A glutamate on a strand, just past a loop bearing both an arginine and an aspartate, marked one side of the site on the target, a DUF2190 family protein. All structures and binding effects here came from computation, not from measurement.

Target: MQNFVQVGEQLRFTAPRDLASGEGVIVGAYFLVSTTAVKSGQQGIGRRVGVVRQPKATGALTEMQKVYWDDTNKVVTGTATGNRLIGASTKAQASADATVEVCLSGQPV

Starting nanobody, numbered sequentially along the chain: QVQLQESGGGLVQAGGSLRLSCAVSGITSSDYHMYWYRQAPGKQRELVAIIYTSGNTGYADSAKGRFTISRDNTKNTVYLQMDNLKPEDTAVYYCNAWRGYGEYWGQGTQVTVSS

Predicted structure:
């Protein structure tokens, strides 16, 4: 296949800020999970798809509920307003749960 | 080496106040989401409060209006001010720092609220 480059489940990206390994980030039209620690302006590798564990804002979630990235607080939330849709929670979460497992949509957000 | 050291726990009468401190070393606390959790005997550990890297805060329903999380970046220390304490607030309180895959826990401090 002459125009195929890669599967695209992970993407190279220029880090818009310093990132720890496993940290979620908005890069242009995508939400990525950095697989490495990377400094601002350097090349990283980010996961676009898959099920990832991320920090959660307070608030209950139902199983397979749409979830959004709050780029101000760097957390996953069930609140759509002002946040970018990144996928769905794979299981119900209590309001006080600190984490959420997100099945990433991998779509431009 | 990263350490989170809680202090300020103790025995207090219902309606009283305590201030917990989490002294952080080996990392800069403002680079992390900082959490207070608590665990009562026979119960699962539960979130009490969050201070995000932004400085914005979040609270569990049981803590809203009574507890306040804050951070002093000059001392690299996170606080939990607990007011109007109730016997049901009796628990071991833990400080936690989380960013990406990196997570750190303190050893906990006991809070006991007598009726």
């Amino acid at each position: 296949m002459q125009n195929f480059v890669q599967v695209g489940e992970q993407l190279r990206f220029t880090a818009p800020r310093d990132l720890a390994s496993g940290e979620g980030v908005i890069v242009g039209a995508y939400f990525l999970v950095s697989t490495t620690a990377v400094k601002s302006g350097q090349q990283g590798i980010g996961r676009r798809v898959g099920v990832v564990r991320q920090p959660k804002a307070t608030g209950a979630l139902t199983e397979m509920q749409k979830v959004y990235w709050d780029d101000t607080n760097k957390v996953v939330t069930g609140t759509a307003t002002g946040n970018r849709l990144i996928g769905a929670s794979t299981k119900a979460q209590a309001s006080a749960d600190a984490t959420v497992e997100v099945c990433l949509s991998g779509q431009p957000v | 080496q990263v350490q989170l050291q809680e202090s300020g726990g103790g025995l207090v009468q219902a309606g009283g106040s305590l201030r917990l401190s989490c002294a952080v070393s080996g990392i800069t606390s403002s680079d992390y989401h900082m959490y207070w959790y608590r665990q009562a005997p026979g119960k699962q550990r539960e979130l009490v409060a969050i201070i995000y890297t932004s400085g914005n805060t979040g609270y569990a329903d049981s803590a809203k209006g009574r507890f306040t999380i804050s951070r002093d970046n000059t001392k690299n220390t996170v606080y939990l001010q607990m007011d109007n304490l109730k016997p049901e607030d009796t628990a071991v309180y833990y400080c936690n720092a989380w960013r990406g895959y990196g997570e750190y826990w303190g050893q906990g401090t006991q809070v006991t609220v007598s009726s």

In the starting model, the binder's CDR3 met that glutamate, Glu23, while CDR2 gathered around target Asn73 and CDR1 lay against target Pro55. This design was the first running best.

Predicted binding under Arg99Tyr and Gly100Leu was severely impaired. Binder Arg99 had formed a salt bridge with target Glu23 and a hydrogen bond to the backbone of target Asp18. Tyrosine lacks the charge, and leucine may have crowded the loop. No reliable pose emerged.

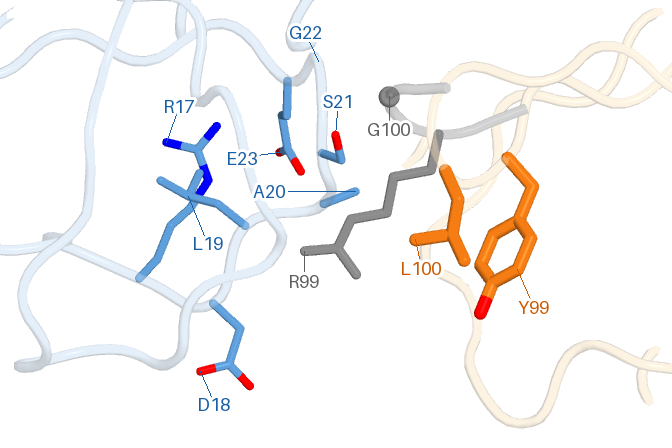
Arg99Tyr and Gly100Leu beside target Arg17 through Glu23, with old side chains gray, new ones orange and target residues blue. Only one of the repeated predictions is pictured each time, with dashes for its possible hydrogen bonds; the text goes by what most predictions agree on, which may be fewer bonds.

Tyr35Asn and Tyr59Ile on the binder brought computed binding down from the running best. The short asparagine lost tyrosine's packing against target Ala98, while binder position 59 only grazed target Thr58 either way. Either substitution could have been responsible.

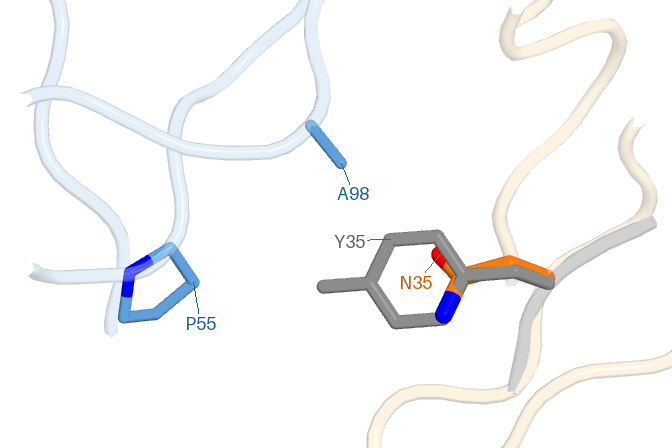
Tyr35Asn with target Pro55 and Ala98.

With Arg99Leu and Tyr101Trp, predicted affinity was greatly diminished. Leucine cannot form a salt bridge with target Glu23, and tryptophan added bulk where binder Tyr101 had rested against target Ser21 and Gly22. The candidate could not be placed with confidence.

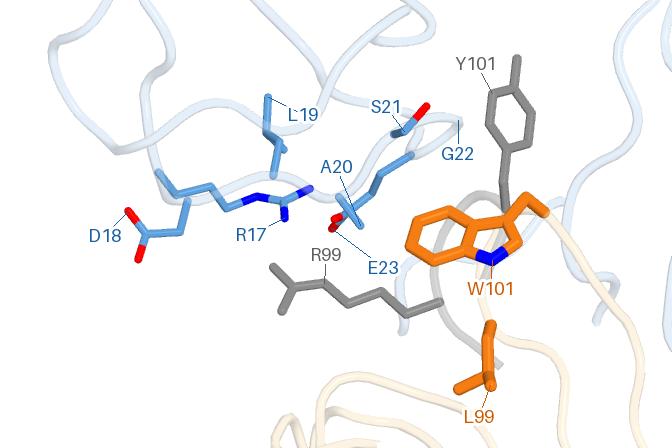
Arg99Leu and Tyr101Trp beside target Arg17 through Glu23.

Tyr52Arg and Tyr101Lys, placed in the running best, shifted modelled binding very unfavorably. Binder Tyr52 had lain against target Asn73 and Val75. Both packing rings gave way to flexible, positive side chains, perhaps poor partners for these uncharged patches, though the new pose was too uncertain to interpret.

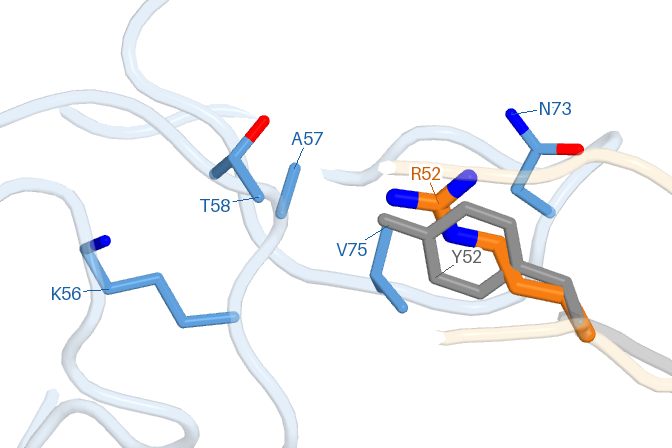
Tyr52Arg laid onto the earlier pose, with target Ala57, Asn73 and Val75.

The expected effect of His33Asn was weaker binding. In CDR1, the histidine had fitted against target Pro55, Lys74 and Val75 and hydrogen-bonded to the Lys74 backbone. Asparagine merely brushed these residues, suggesting that polarity could not replace the ring's reach and flat surface.

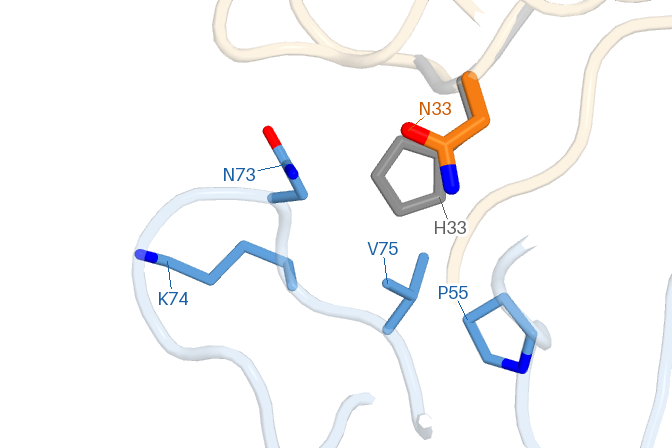
His33Asn with target Pro55, Asn73, Lys74 and Val75.

Predicted binding under Tyr52Trp and Tyr101Leu was improved, and this candidate became the running best. The larger CDR2 ring packed against target Ala57 and Val75, plausibly a good nonpolar match. Binder Leu101 kept the backbone hydrogen bond with target Ser21 and the packing against Ser21 and Gly22. Neither substitution was tested alone.

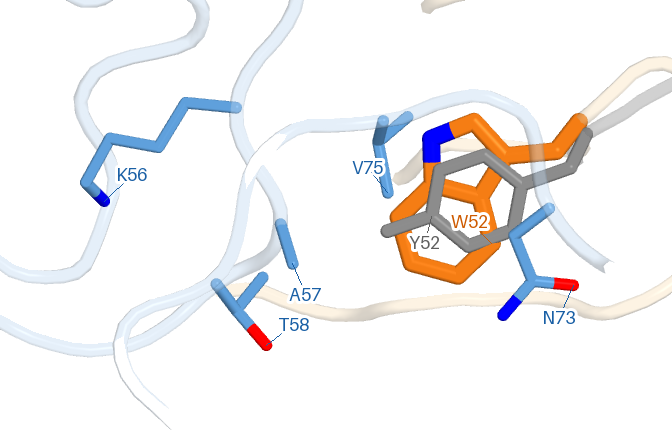
Tyr52Trp with target Ala57, Asn73 and Val75.

Gly58Arg and Arg99Val sent computed binding far below the running best. Valine removed the charge facing target Glu23, while a long arginine replaced a CDR2 glycine that had just skimmed target Thr58. No dependable pose remained to show which mattered more.

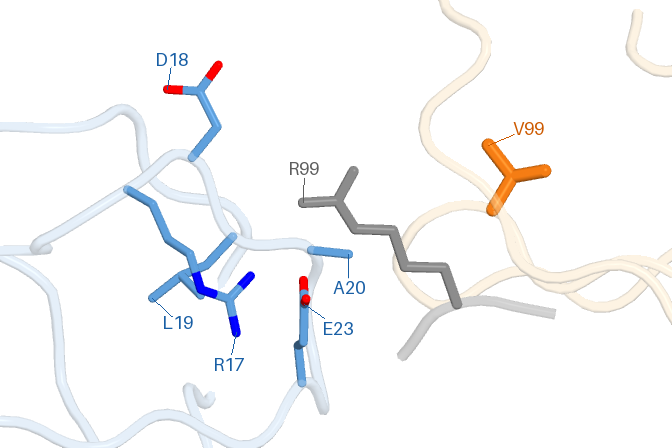
Arg99Val laid onto the earlier pose, with target Asp18, Ala20 and Glu23.

With Tyr35Phe and Gly58Leu, predicted affinity was sharply diminished, and the pose became uncertain. The binder ring that had touched target Ala98 lost only its hydroxyl. Leucine may have fitted poorly beside the target's polar Thr58, but the two effects could not be separated.

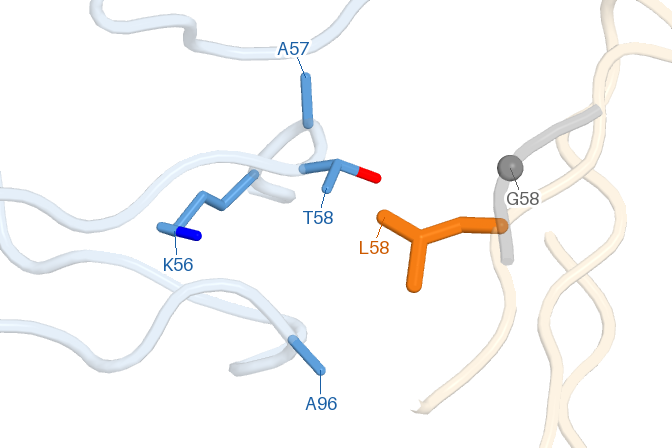
Gly58Leu with target Lys56, Ala57, Thr58 and Ala96.

Ser54Asp, placed in the running best, shifted modelled binding strongly for the worse. This CDR2 serine had nestled against target Thr72 and Asn73, hydrogen-bonding to the latter. Aspartate is larger, charged and lacks a side-chain hydrogen-bond donor, any of which might explain why no convincing pose was found.

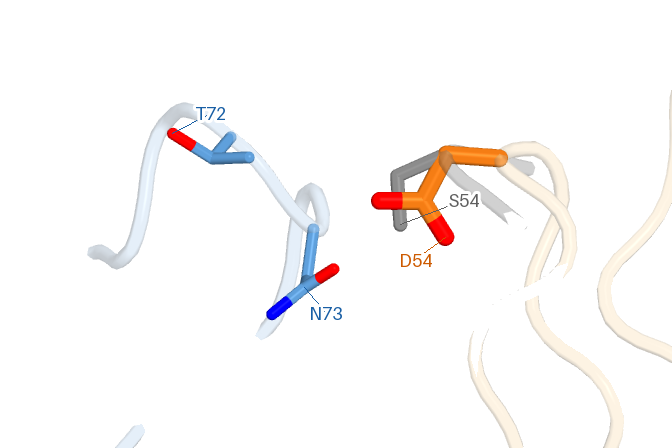
Ser54Asp with target Thr72 and Asn73.

The expected effect of Thr53Ala and Arg99His was weaker binding. The binder adopted a different pose, in which its residue 53 grazed target Ala20 instead of Asn73 and Lys74. Histidine, shorter than arginine and mostly neutral, lost the Glu23 salt bridge and found no lasting contact.

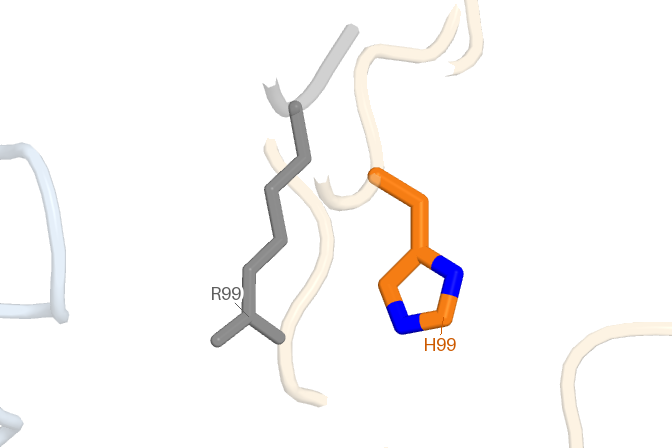
Arg99His with the old binder laid onto the new pose and no target residue near enough to draw.

Predicted binding under Leu101Asn was essentially preserved, and the running best stayed unchanged. The backbone hydrogen bond to target Ser21 survived. Asparagine added another hydrogen bond to that serine but gave up packing against target Gly22, apparently an even trade.

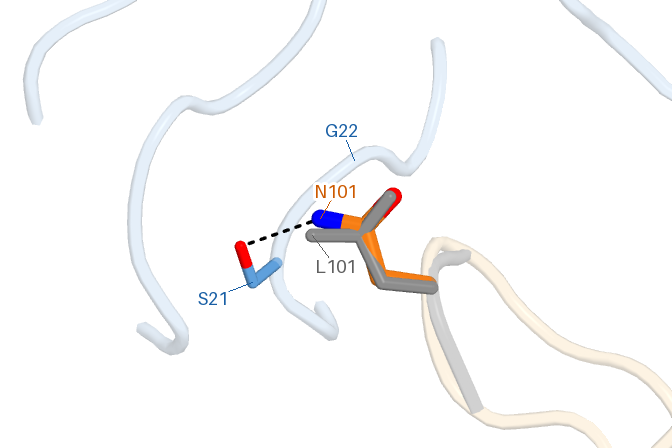
Leu101Asn with target Ser21 and Gly22.

Trp98Phe and Arg99Gln on the binder lowered computed binding. Phenylalanine still lay against target Gln54, Pro55 and Thr99, as tryptophan had. Glutamine touched target Glu23 but made neither the salt bridge nor the hydrogen bond to target Asp18. Those losses were a plausible cause, although the smaller ring may also have contributed.

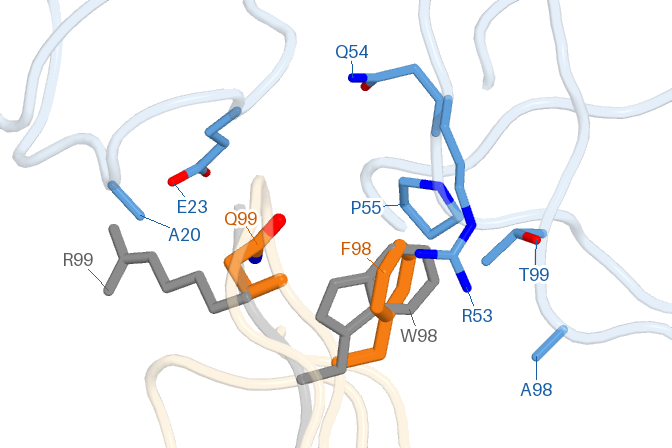
Trp98Phe and Arg99Gln with target Glu23, Gln54, Pro55 and Thr99.

With Leu101Asn and Gly102Asp, predicted affinity improved over the running best, and both were carried forward. Binder Asn101 again hydrogen-bonded to target Ser21. Since that substitution alone had been neutral, the gain pointed to Gly102Asp, at least alongside the asparagine. Yet CDR3 position 102 went only from no stable contact to brushing target Ala20, so the contacts did not explain the result.

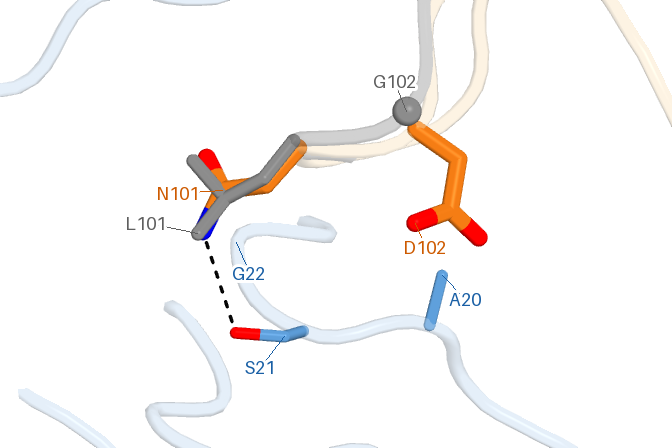
Leu101Asn and Gly102Asp with target Ala20, Ser21 and Gly22.

Tyr35Leu and Arg99Tyr, placed in the running best, shifted modelled binding very unfavorably. The pose changed, and binder residue 35 traded its packing against target Ala98 for a faint touch on Pro55. Binder Tyr99 held none of arginine's contacts, again suggesting that target Glu23 needed a positive partner.

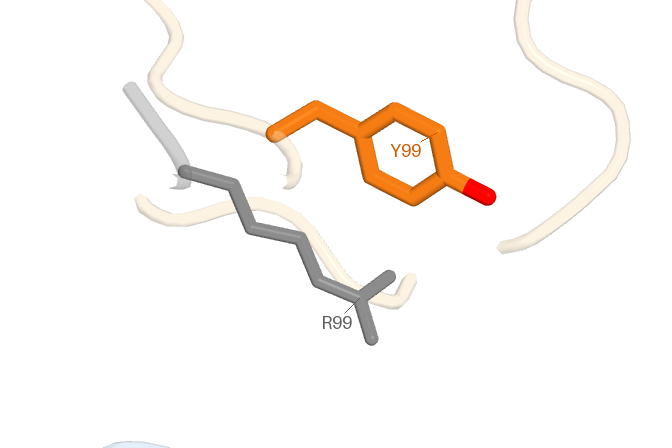
Arg99Tyr with the old binder laid onto the new pose and no target residue within drawing range.

The expected effect of Tyr35Leu and Gly58Gln was much weaker binding. Glutamine hydrogen-bonded to the backbone and side chain of target Thr58, and binder Trp52 gained packing against target Pro55 and Lys56. However, leucine scarcely reached target Ala98, and binder His33 lost its hold on target Lys74 and Val75, hydrogen bond included. The losses seemed to outweigh the new contacts.

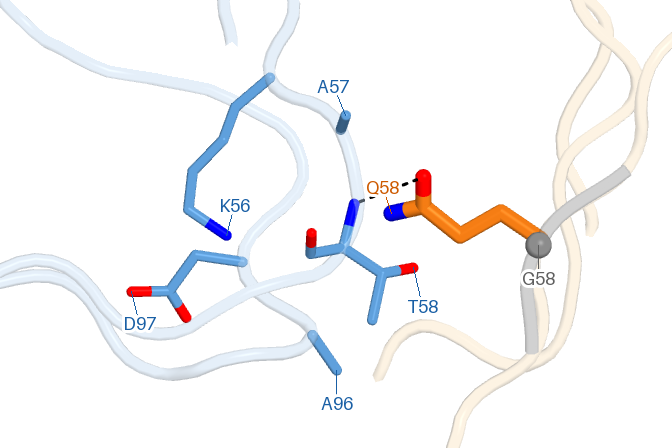
Gly58Gln with target Lys56, Ala57, Thr58, Ala96 and Asp97.

Predicted binding under Gly58Asp was improved, making this candidate the running best. Where glycine had hardly met target Thr58, aspartate packed against it and hydrogen-bonded to its backbone and side chain, both natural donors for a carboxylate. That apparently repaid the packing lost by binder His33, Tyr35 and Ser54 against target Val75, Ala98 and Asn73, respectively. His33 kept its hydrogen bond.

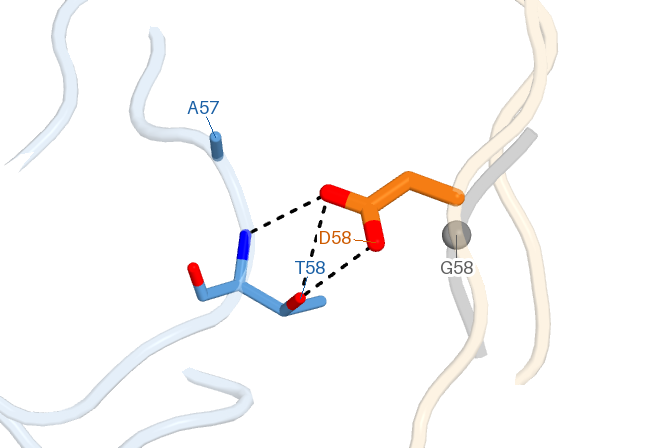
Gly58Asp with target Ala57 and Thr58.

Thr53Asp and Ser54Arg took computed binding far down from the running best. Binder Thr53 had only skirted target Asn73 and Lys74, whereas binder Ser54 had hydrogen-bonded to Asn73 and rested against target Thr72. The new charges or arginine's bulk may have disrupted that fit, but no trustworthy pose was available to check.

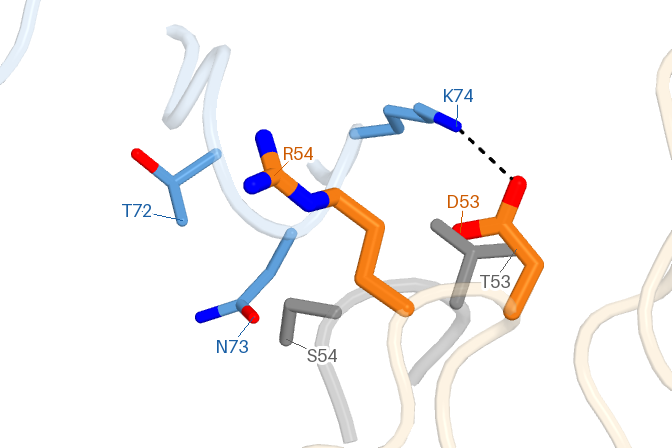
Ser54Arg and Thr53Asp with target Thr72, Asn73 and Lys74.

The best design overall carried Tyr52Trp, Gly58Asp, Tyr101Asn (by way of leucine) and Gly102Asp. It was predicted to bind far better than the starting nanobody, with a confidently modelled interface.

Final design: QVQLQESGGGLVQAGGSLRLSCAVSGITSSDYHMYWYRQAPGKQRELVAIIWTSGNTDYADSAKGRFTISRDNTKNTVYLQMDNLKPEDTAVYYCNAWRGNDEYWGQGTQVTVSS

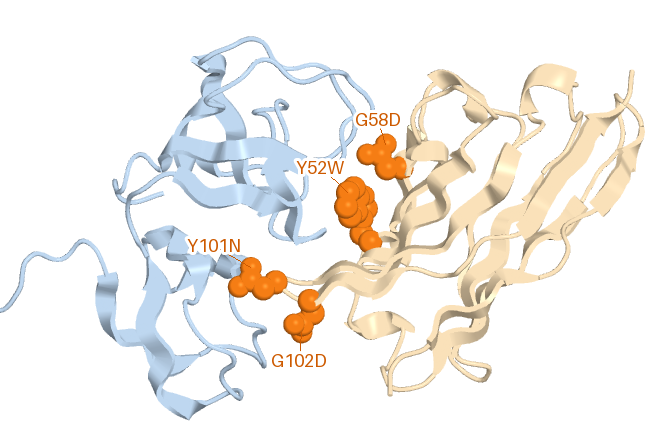
The whole final complex, with the target pale blue, the binder pale orange and side chains that differ from the start as orange spheres.

In CDR3, the predictions favored arginine at binder position 99, facing target Glu23 and the Asp18 backbone. Every candidate lacking it fared worse, although each also carried a second substitution. Binder Trp98 supplied a ring against target Gln54, Pro55 and Thr99. Binder position 101 held target Ser21 through its backbone and accepted tyrosine, leucine or asparagine, the last doing best beside Asp102.

Elsewhere on the binder, they favored histidine at 33 against target Pro55 and Lys74, a large aromatic at 52 over target Ala57 and Val75, and aspartate at 58 for target Thr58. The binder's small, neutral Ser54 and Asn56 hydrogen-bonded to target Asn73, and framework Leu47 covered target Ala96. The predictions argued against removing the binder's positive charge at 99, shrinking His33, or putting a larger, charged residue at 54. More tentatively, since these changes were never tried alone, they also discouraged replacing Tyr35 or placing leucine, glutamine or arginine at 58.